Designing a minibinder against MoaD

The target is molybdenum cofactor biosynthesis protein MoaD from Halorhodospira halochloris.

Target sequence: MSTTKEHIAVYIEFFGAFREYGTGVELSLESGCRAEQVKLALESTIGSGAANLLTHSVLADEEQILGPDWQLDKPAHLAILPPVSGG

Starting binder sequence: PPRRRRLNREELERLLREVMSGYSEIFEEFKELVREVLQGGGGEEGERLRIAYRRLFRILVQVIRRFFHENGVVISVEELEELFQRYVRENLLN

Predicted structure:
């Protein structure tokens, strides 16, 4: 039986405005974690100064833009994409 | 907005230019990665570049798909990939 206490590696690659925080970061997150929870964990790691940027950013992988139904169920390599220019 | 419409090539390119101008910093990063892949040889560093290229290509395709969907445009993933590959090729010299 899979438990909600399992931690899964998530690498988040930075692009655009996120480059000021480096090239990426590895997080260890609970199985079942949703995209918004991933963004909250990222904020905790890179600092509250990124809160506004993160609010308007999206997470993506090779197959999709992560929507509200996405759940972390295996090791993931994600990209955090800053908001559209001029917005 | 209209639902379920197909666009001609010129219209698709215009819409593609619109979304890429909104992600211009990432698109410039992608173009540089493409140039590095084209200059790369075999070996471990060349393979890392090709892996990075394939990943970012696919990620950008998802961004474009979402934008096209939001604008009611009907296009298959395969057609979109071809369109984006052509767009990238035409923009490498600019």

All structures and effects on binding described here are computed, not measured.

What does E25S, in the binder's first helix, do to the starting design? It is predicted to be tolerated, ranking about the same, and is not kept. Glu25 only grazes the target's Gly16 and Ala17, and serine makes no lasting contact, so the glutamate seems to contribute little. Elsewhere, binder Ile26 leaves target Leu81, and binder Gln62 loses its hydrogen bond to the backbone of target Glu62.

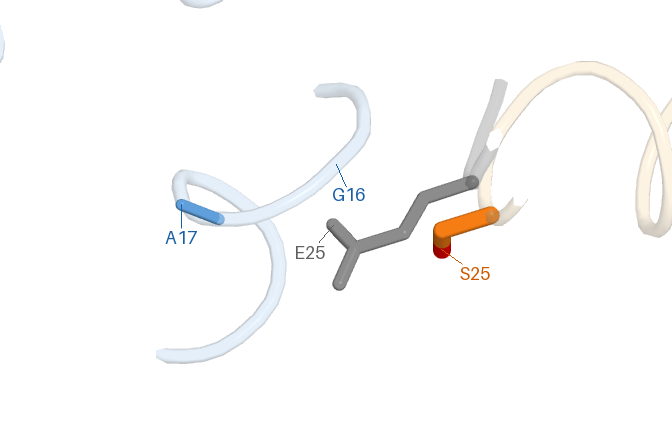
E25S, with the old side chain in gray, the new one in orange, and target Gly16 and Ala17 in blue. Each close-up shows one of several predicted models, with close polar atoms joined by dashes; a bond that most other predictions lack is treated as absent in the text.

How does the pair E25S/E29S fare? This candidate ranks far worse and is dropped. Binder Glu29 forms a salt bridge with target Arg19 and a hydrogen bond to the backbone of target Gly16, whereas the double mutant cannot be placed reliably. Since E25S alone is tolerated, the likely cause is Ser29, which is short and lacks the charge to pair with arginine.

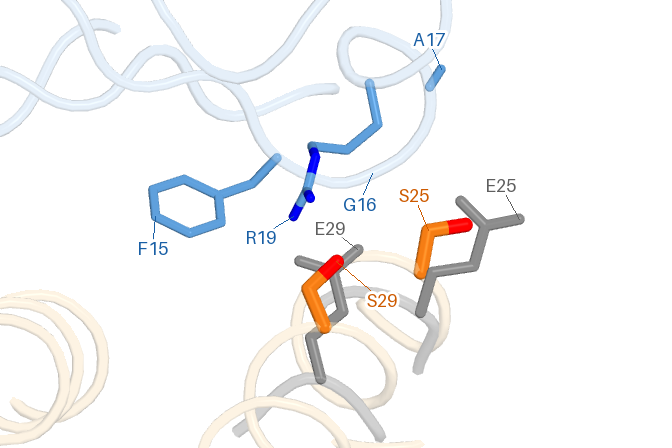
E25S/E29S beside target Phe15, Gly16, Ala17 and Arg19.

What follows from L12A, earlier in the first helix? The candidate is expected to be a stronger binder and becomes the best design so far. Neither leucine nor alanine holds a contact with the target, so the effect is presumably indirect, perhaps through how the helix settles. Binder Val19 now rests on target Val84, while binder Tyr23 meets target Leu81 and hydrogen-bonds to the backbone of Pro82. In exchange, the binder's Gly22 and Glu29 lose hydrogen bonds to the target backbone, and its Ile26 leaves Leu81.

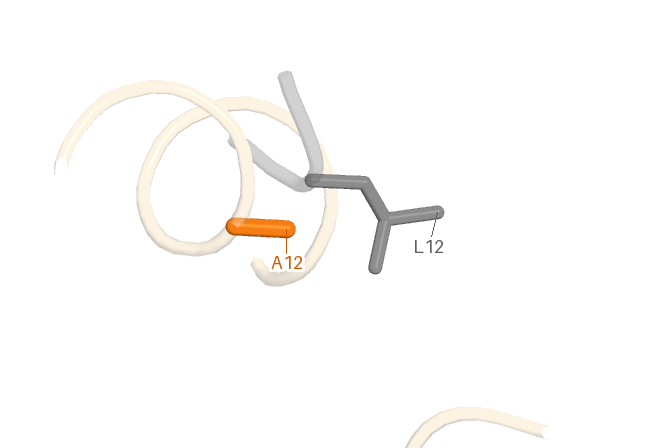
L12A, with no target residue near enough to be drawn.

With Ala12 in place, what is the effect of Q62W in the second helix? It is predicted to be highly damaging. Binder Gln62 lies against target Glu63 and Gln64, but with tryptophan no dependable binding arrangement emerges. A bulky, rigid ring probably fits poorly against this polar, acidic loop, and the glutamine stays.

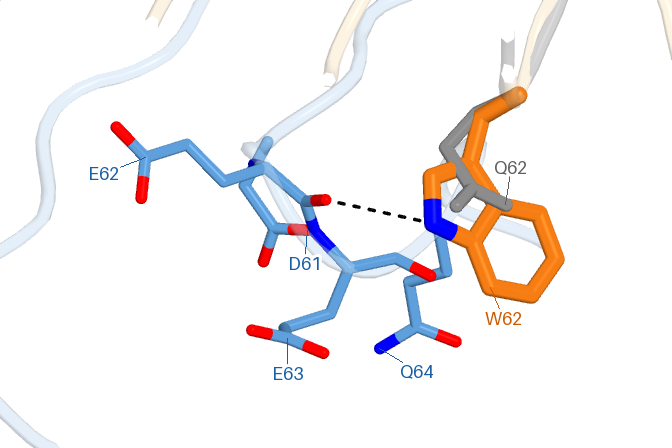
Q62W beside target Asp61, Glu62, Glu63 and Gln64.

Where does Y23P rank? Far worse than the best design so far. Binder Tyr23 nestles against target Leu81, Pro82 and Val84 and hydrogen-bonds to the Pro82 backbone, while the proline variant has no trustworthy placement. Proline offers neither the aromatic ring nor the hydroxyl, and it may also distort the first helix.

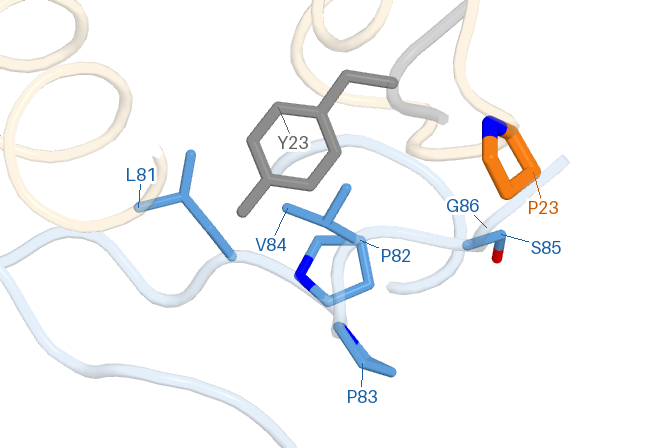
Y23P laid onto the earlier design's pose, with target Leu81, Pro82, Pro83, Val84, Ser85 and Gly86.

What happens when V63I adds one carbon to a second-helix side chain? The result is expected to be a much weaker binder and is set aside. Val63 touches target Ile65 and Leu81, but isoleucine retains only Leu81. The contacts that binder Val19 and Tyr23 gained with L12A also vanish, although binder Glu29 and Arg55 pick up others. The space seems tight enough that even a little extra bulk shifts the binder.

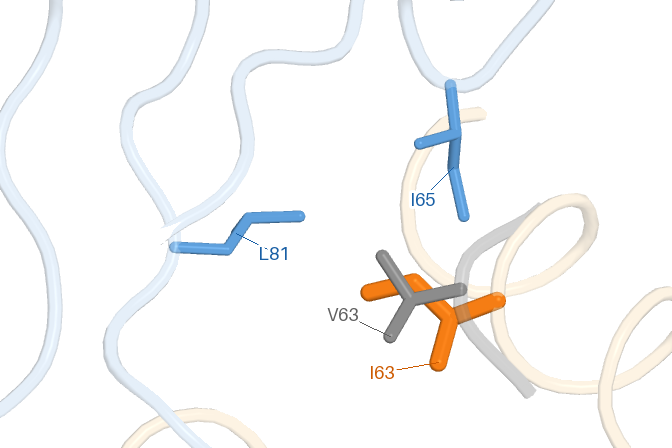
V63I with target Ile65 and Leu81.

How does the design respond to E29I? This mutation is predicted to be severely damaging. Binder Glu29 pairs with target Arg19, and the isoleucine variant finds no convincing position on the target. A hydrophobic side chain cannot replace a salt bridge, and together with the earlier serine result, this suggests that the negative charge matters here.

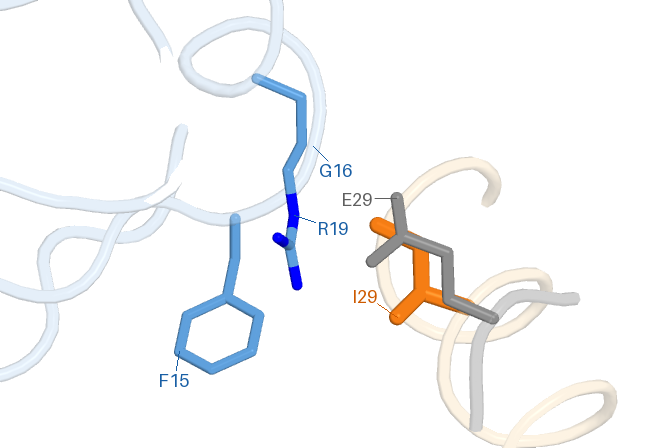
E29I laid onto the earlier design's pose, with target Phe15, Gly16 and Arg19.

What about V63W? It ranks far worse, so valine remains. Tryptophan keeps target Leu81, reaches Val84 and hydrogen-bonds to the Pro82 backbone, but gives up Ile65. Meanwhile, binder Val19 loses Val84, and binder Tyr23 loses Leu81 and its own bond to Pro82. Both larger residues tried at position 63 cost these same contacts, which points to crowding of the first helix.

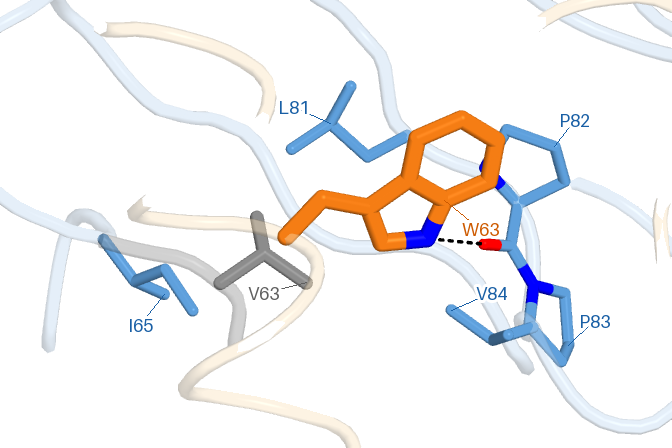
V63W among target Ile65, Leu81, Pro82, Pro83 and Val84.

What comes of exchanging one aromatic ring for another with Y23H? A much weaker binder is expected, and the candidate is discarded. Tyrosine engages target Leu81, Pro82 and Val84, but histidine keeps no stable contact. Binder Val19 and Ile26 also part from target Val84 and Gly16, respectively. As with proline, the likely problem is the loss of tyrosine's broad ring and far-reaching hydroxyl.

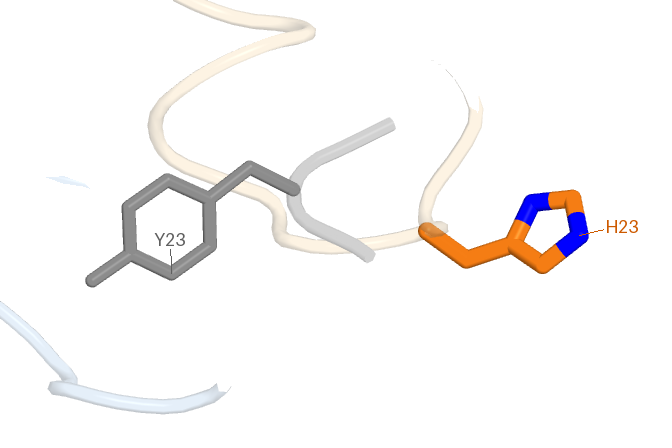
Y23H with the old binder laid onto the new pose and no target residue near enough to be drawn.

How does E25S perform in the design that carries L12A? Here it is predicted to be advantageous, and it is carried forward. Glutamate skims target Gly16 and Ala17, and serine skims only Gly16, so the contacts do not explain the gain. The same mutation was neutral in the starting design, suggesting that its effect depends on the surrounding sequence.

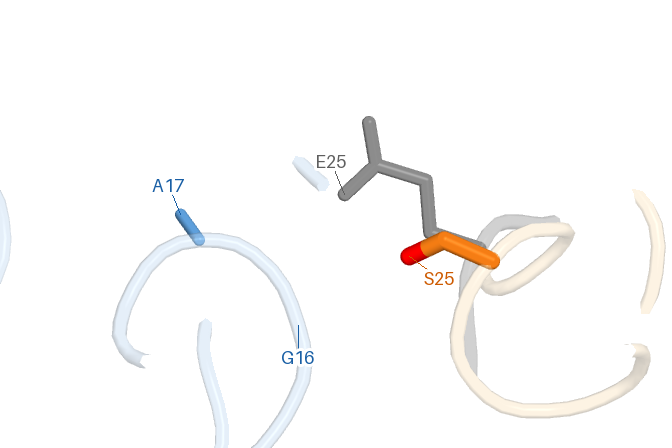
E25S next to target Gly16 and Ala17.

What does L60W do in the second helix? It ranks far worse than the L12A/E25S design and is not retained. Binder Leu60 makes only glancing contact with target Leu81, and the tryptophan variant yields no reliable complex. The large ring may disturb the interface or the packing of the binder's own helices.

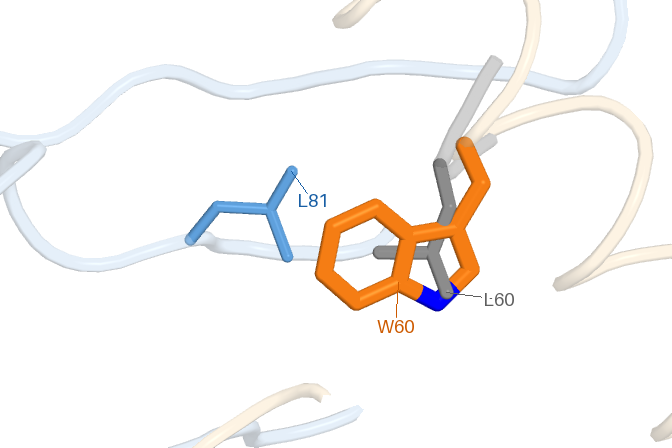
L60W near target Leu81.

How does the combination I59V/L93A compare? It ranks better and becomes the best design so far. In the second helix, Ile59 sits against target Asp61, Ala79 and Leu81, and the smaller valine keeps Asp61 and Ala79. Binder position 93, in a loop, has no persistent target contact before or after. Binder Arg55 loses a salt bridge to target Glu13 and a hydrogen bond to the backbone of His77. These losses do not account for the gain, and neither mutation can be credited alone.

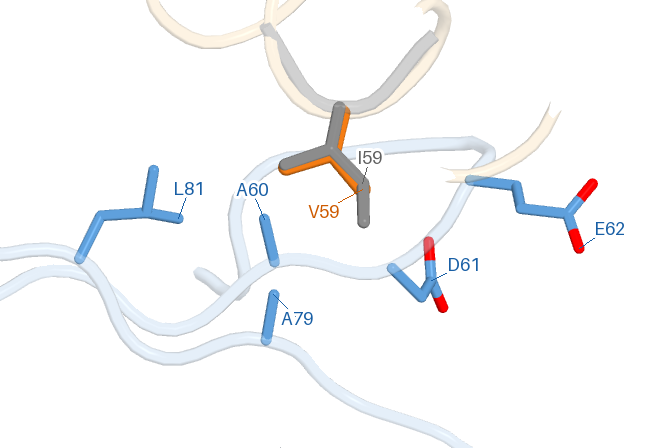
I59V with target Ala60, Asp61, Glu62, Ala79 and Leu81.

Building on that design, what does V19L bring to the first helix? The candidate is expected to be a weaker binder, so valine is kept. Leucine still leans on target Val84, but binder Phe67 no longer does. The longer side chain may hold its own contact at a neighbor's expense.

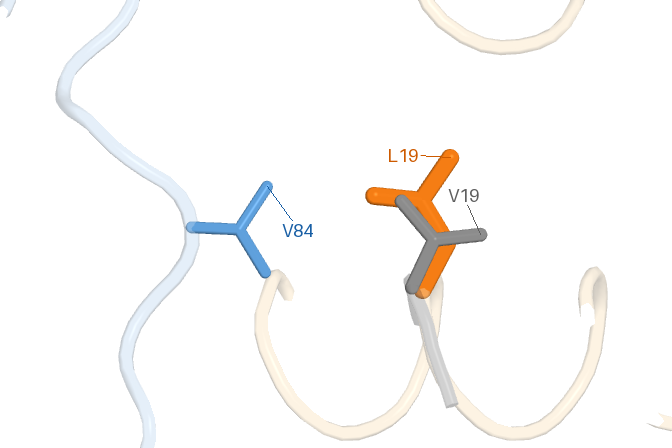
V19L beside target Val84.

And V19W, at the same position? This is predicted to be very damaging. Tryptophan only brushes target Val84, and binder Phe67 again loses that residue, although binder Ile26 gains target Leu81. Leucine does worse than valine and tryptophan far worse, consistent with a site that has room for only a small side chain.

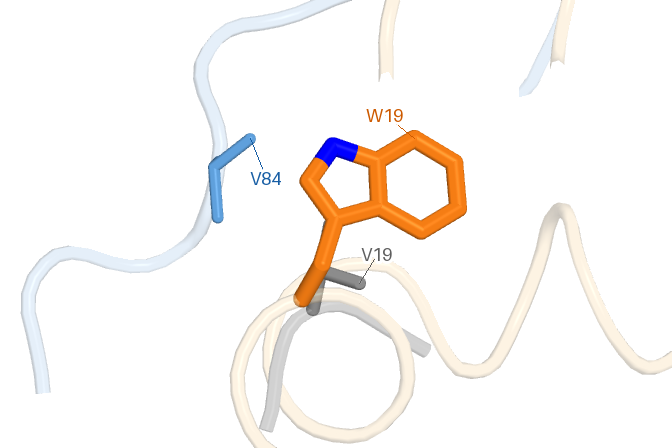
V19W beside target Val84.

What results when G22L adds a side chain in the first helix? The candidate ranks far worse and is left behind. Gly22 lightly touches target Val84 and Gly86, and leucine manages only a faint contact with Val84. Binder Val19, Ile26 and Val59 lose their hold on target Val84, Gly16 and Ala79, respectively. Such scattered losses suggest that glycine lets the helix lie close to the target.

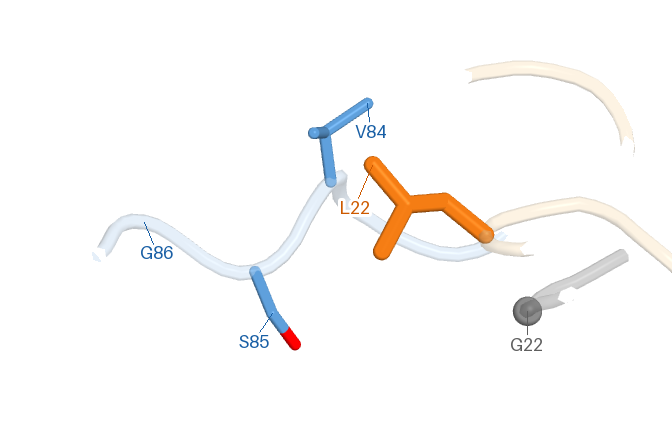
G22L with target Val84, Ser85 and Gly86.

What is the outcome of Q62R? It is predicted to be advantageous and is kept. Binder Gln62 contacts target Glu63 and Gln64. Arginine preserves both, extends to target Glu62 and hydrogen-bonds to the Glu63 backbone. Unlike tryptophan, it is flexible and positively charged, which plausibly suits this acidic loop, though no salt bridge from it is seen.

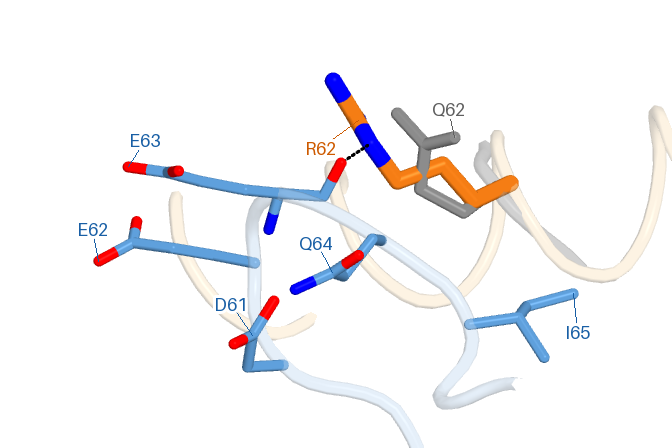
Q62R alongside target Asp61, Glu62, Glu63, Gln64 and Ile65.

The best design overall carries L12A/E25S/I59V/Q62R/L93A. It ranks far better than the starting design, and its interface is predicted with confidence.

Final binder sequence: PPRRRRLNREEAERLLREVMSGYSSIFEEFKELVREVLQGGGGEEGERLRIAYRRLFRVLVRVIRRFFHENGVVISVEELEELFQRYVRENLAN

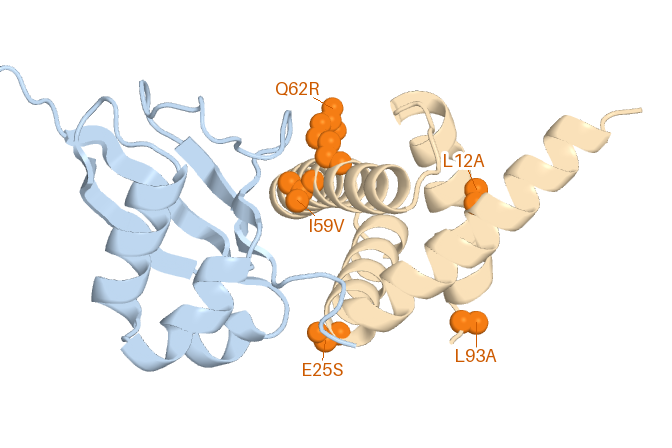
The whole final complex, with the target in pale blue, the binder in pale orange, and side chains that differ from the start as orange spheres.

Against MoaD, the predictions favor a closely fitted hydrophobic center flanked by complementary charges. On the binder's first helix, they favor Tyr23 against target Leu81, Pro82 and Val84, with its hydrogen bond to the Pro82 backbone, along with compact Val19 at target Val84 and glycine at position 22. Binder Ile26 and Leu56 cover target Phe15, and binder Phe67 shares Val84, though these positions were not varied. On the second helix, small hydrophobic residues appear to fit: Val63 at target Ile65 and Val59 at target Asp61 and Ala79, the latter tested only together with L93A.

Around that center, the predictions favor acidic Glu29 opposite target Arg19, and long, basic Arg62 along the target's acidic loop. The unvaried binder residues Arg55 and Arg58 form salt bridges with target Glu62, while binder Arg66 rests on target Ile65. Ala12 and, in its presence, Ser25 are also favored despite little or no direct contact. The predictions argue against adding bulk at binder positions 19, 22, 60 or 63, placing tryptophan at 62, or giving up Tyr23 or the charge of Glu29.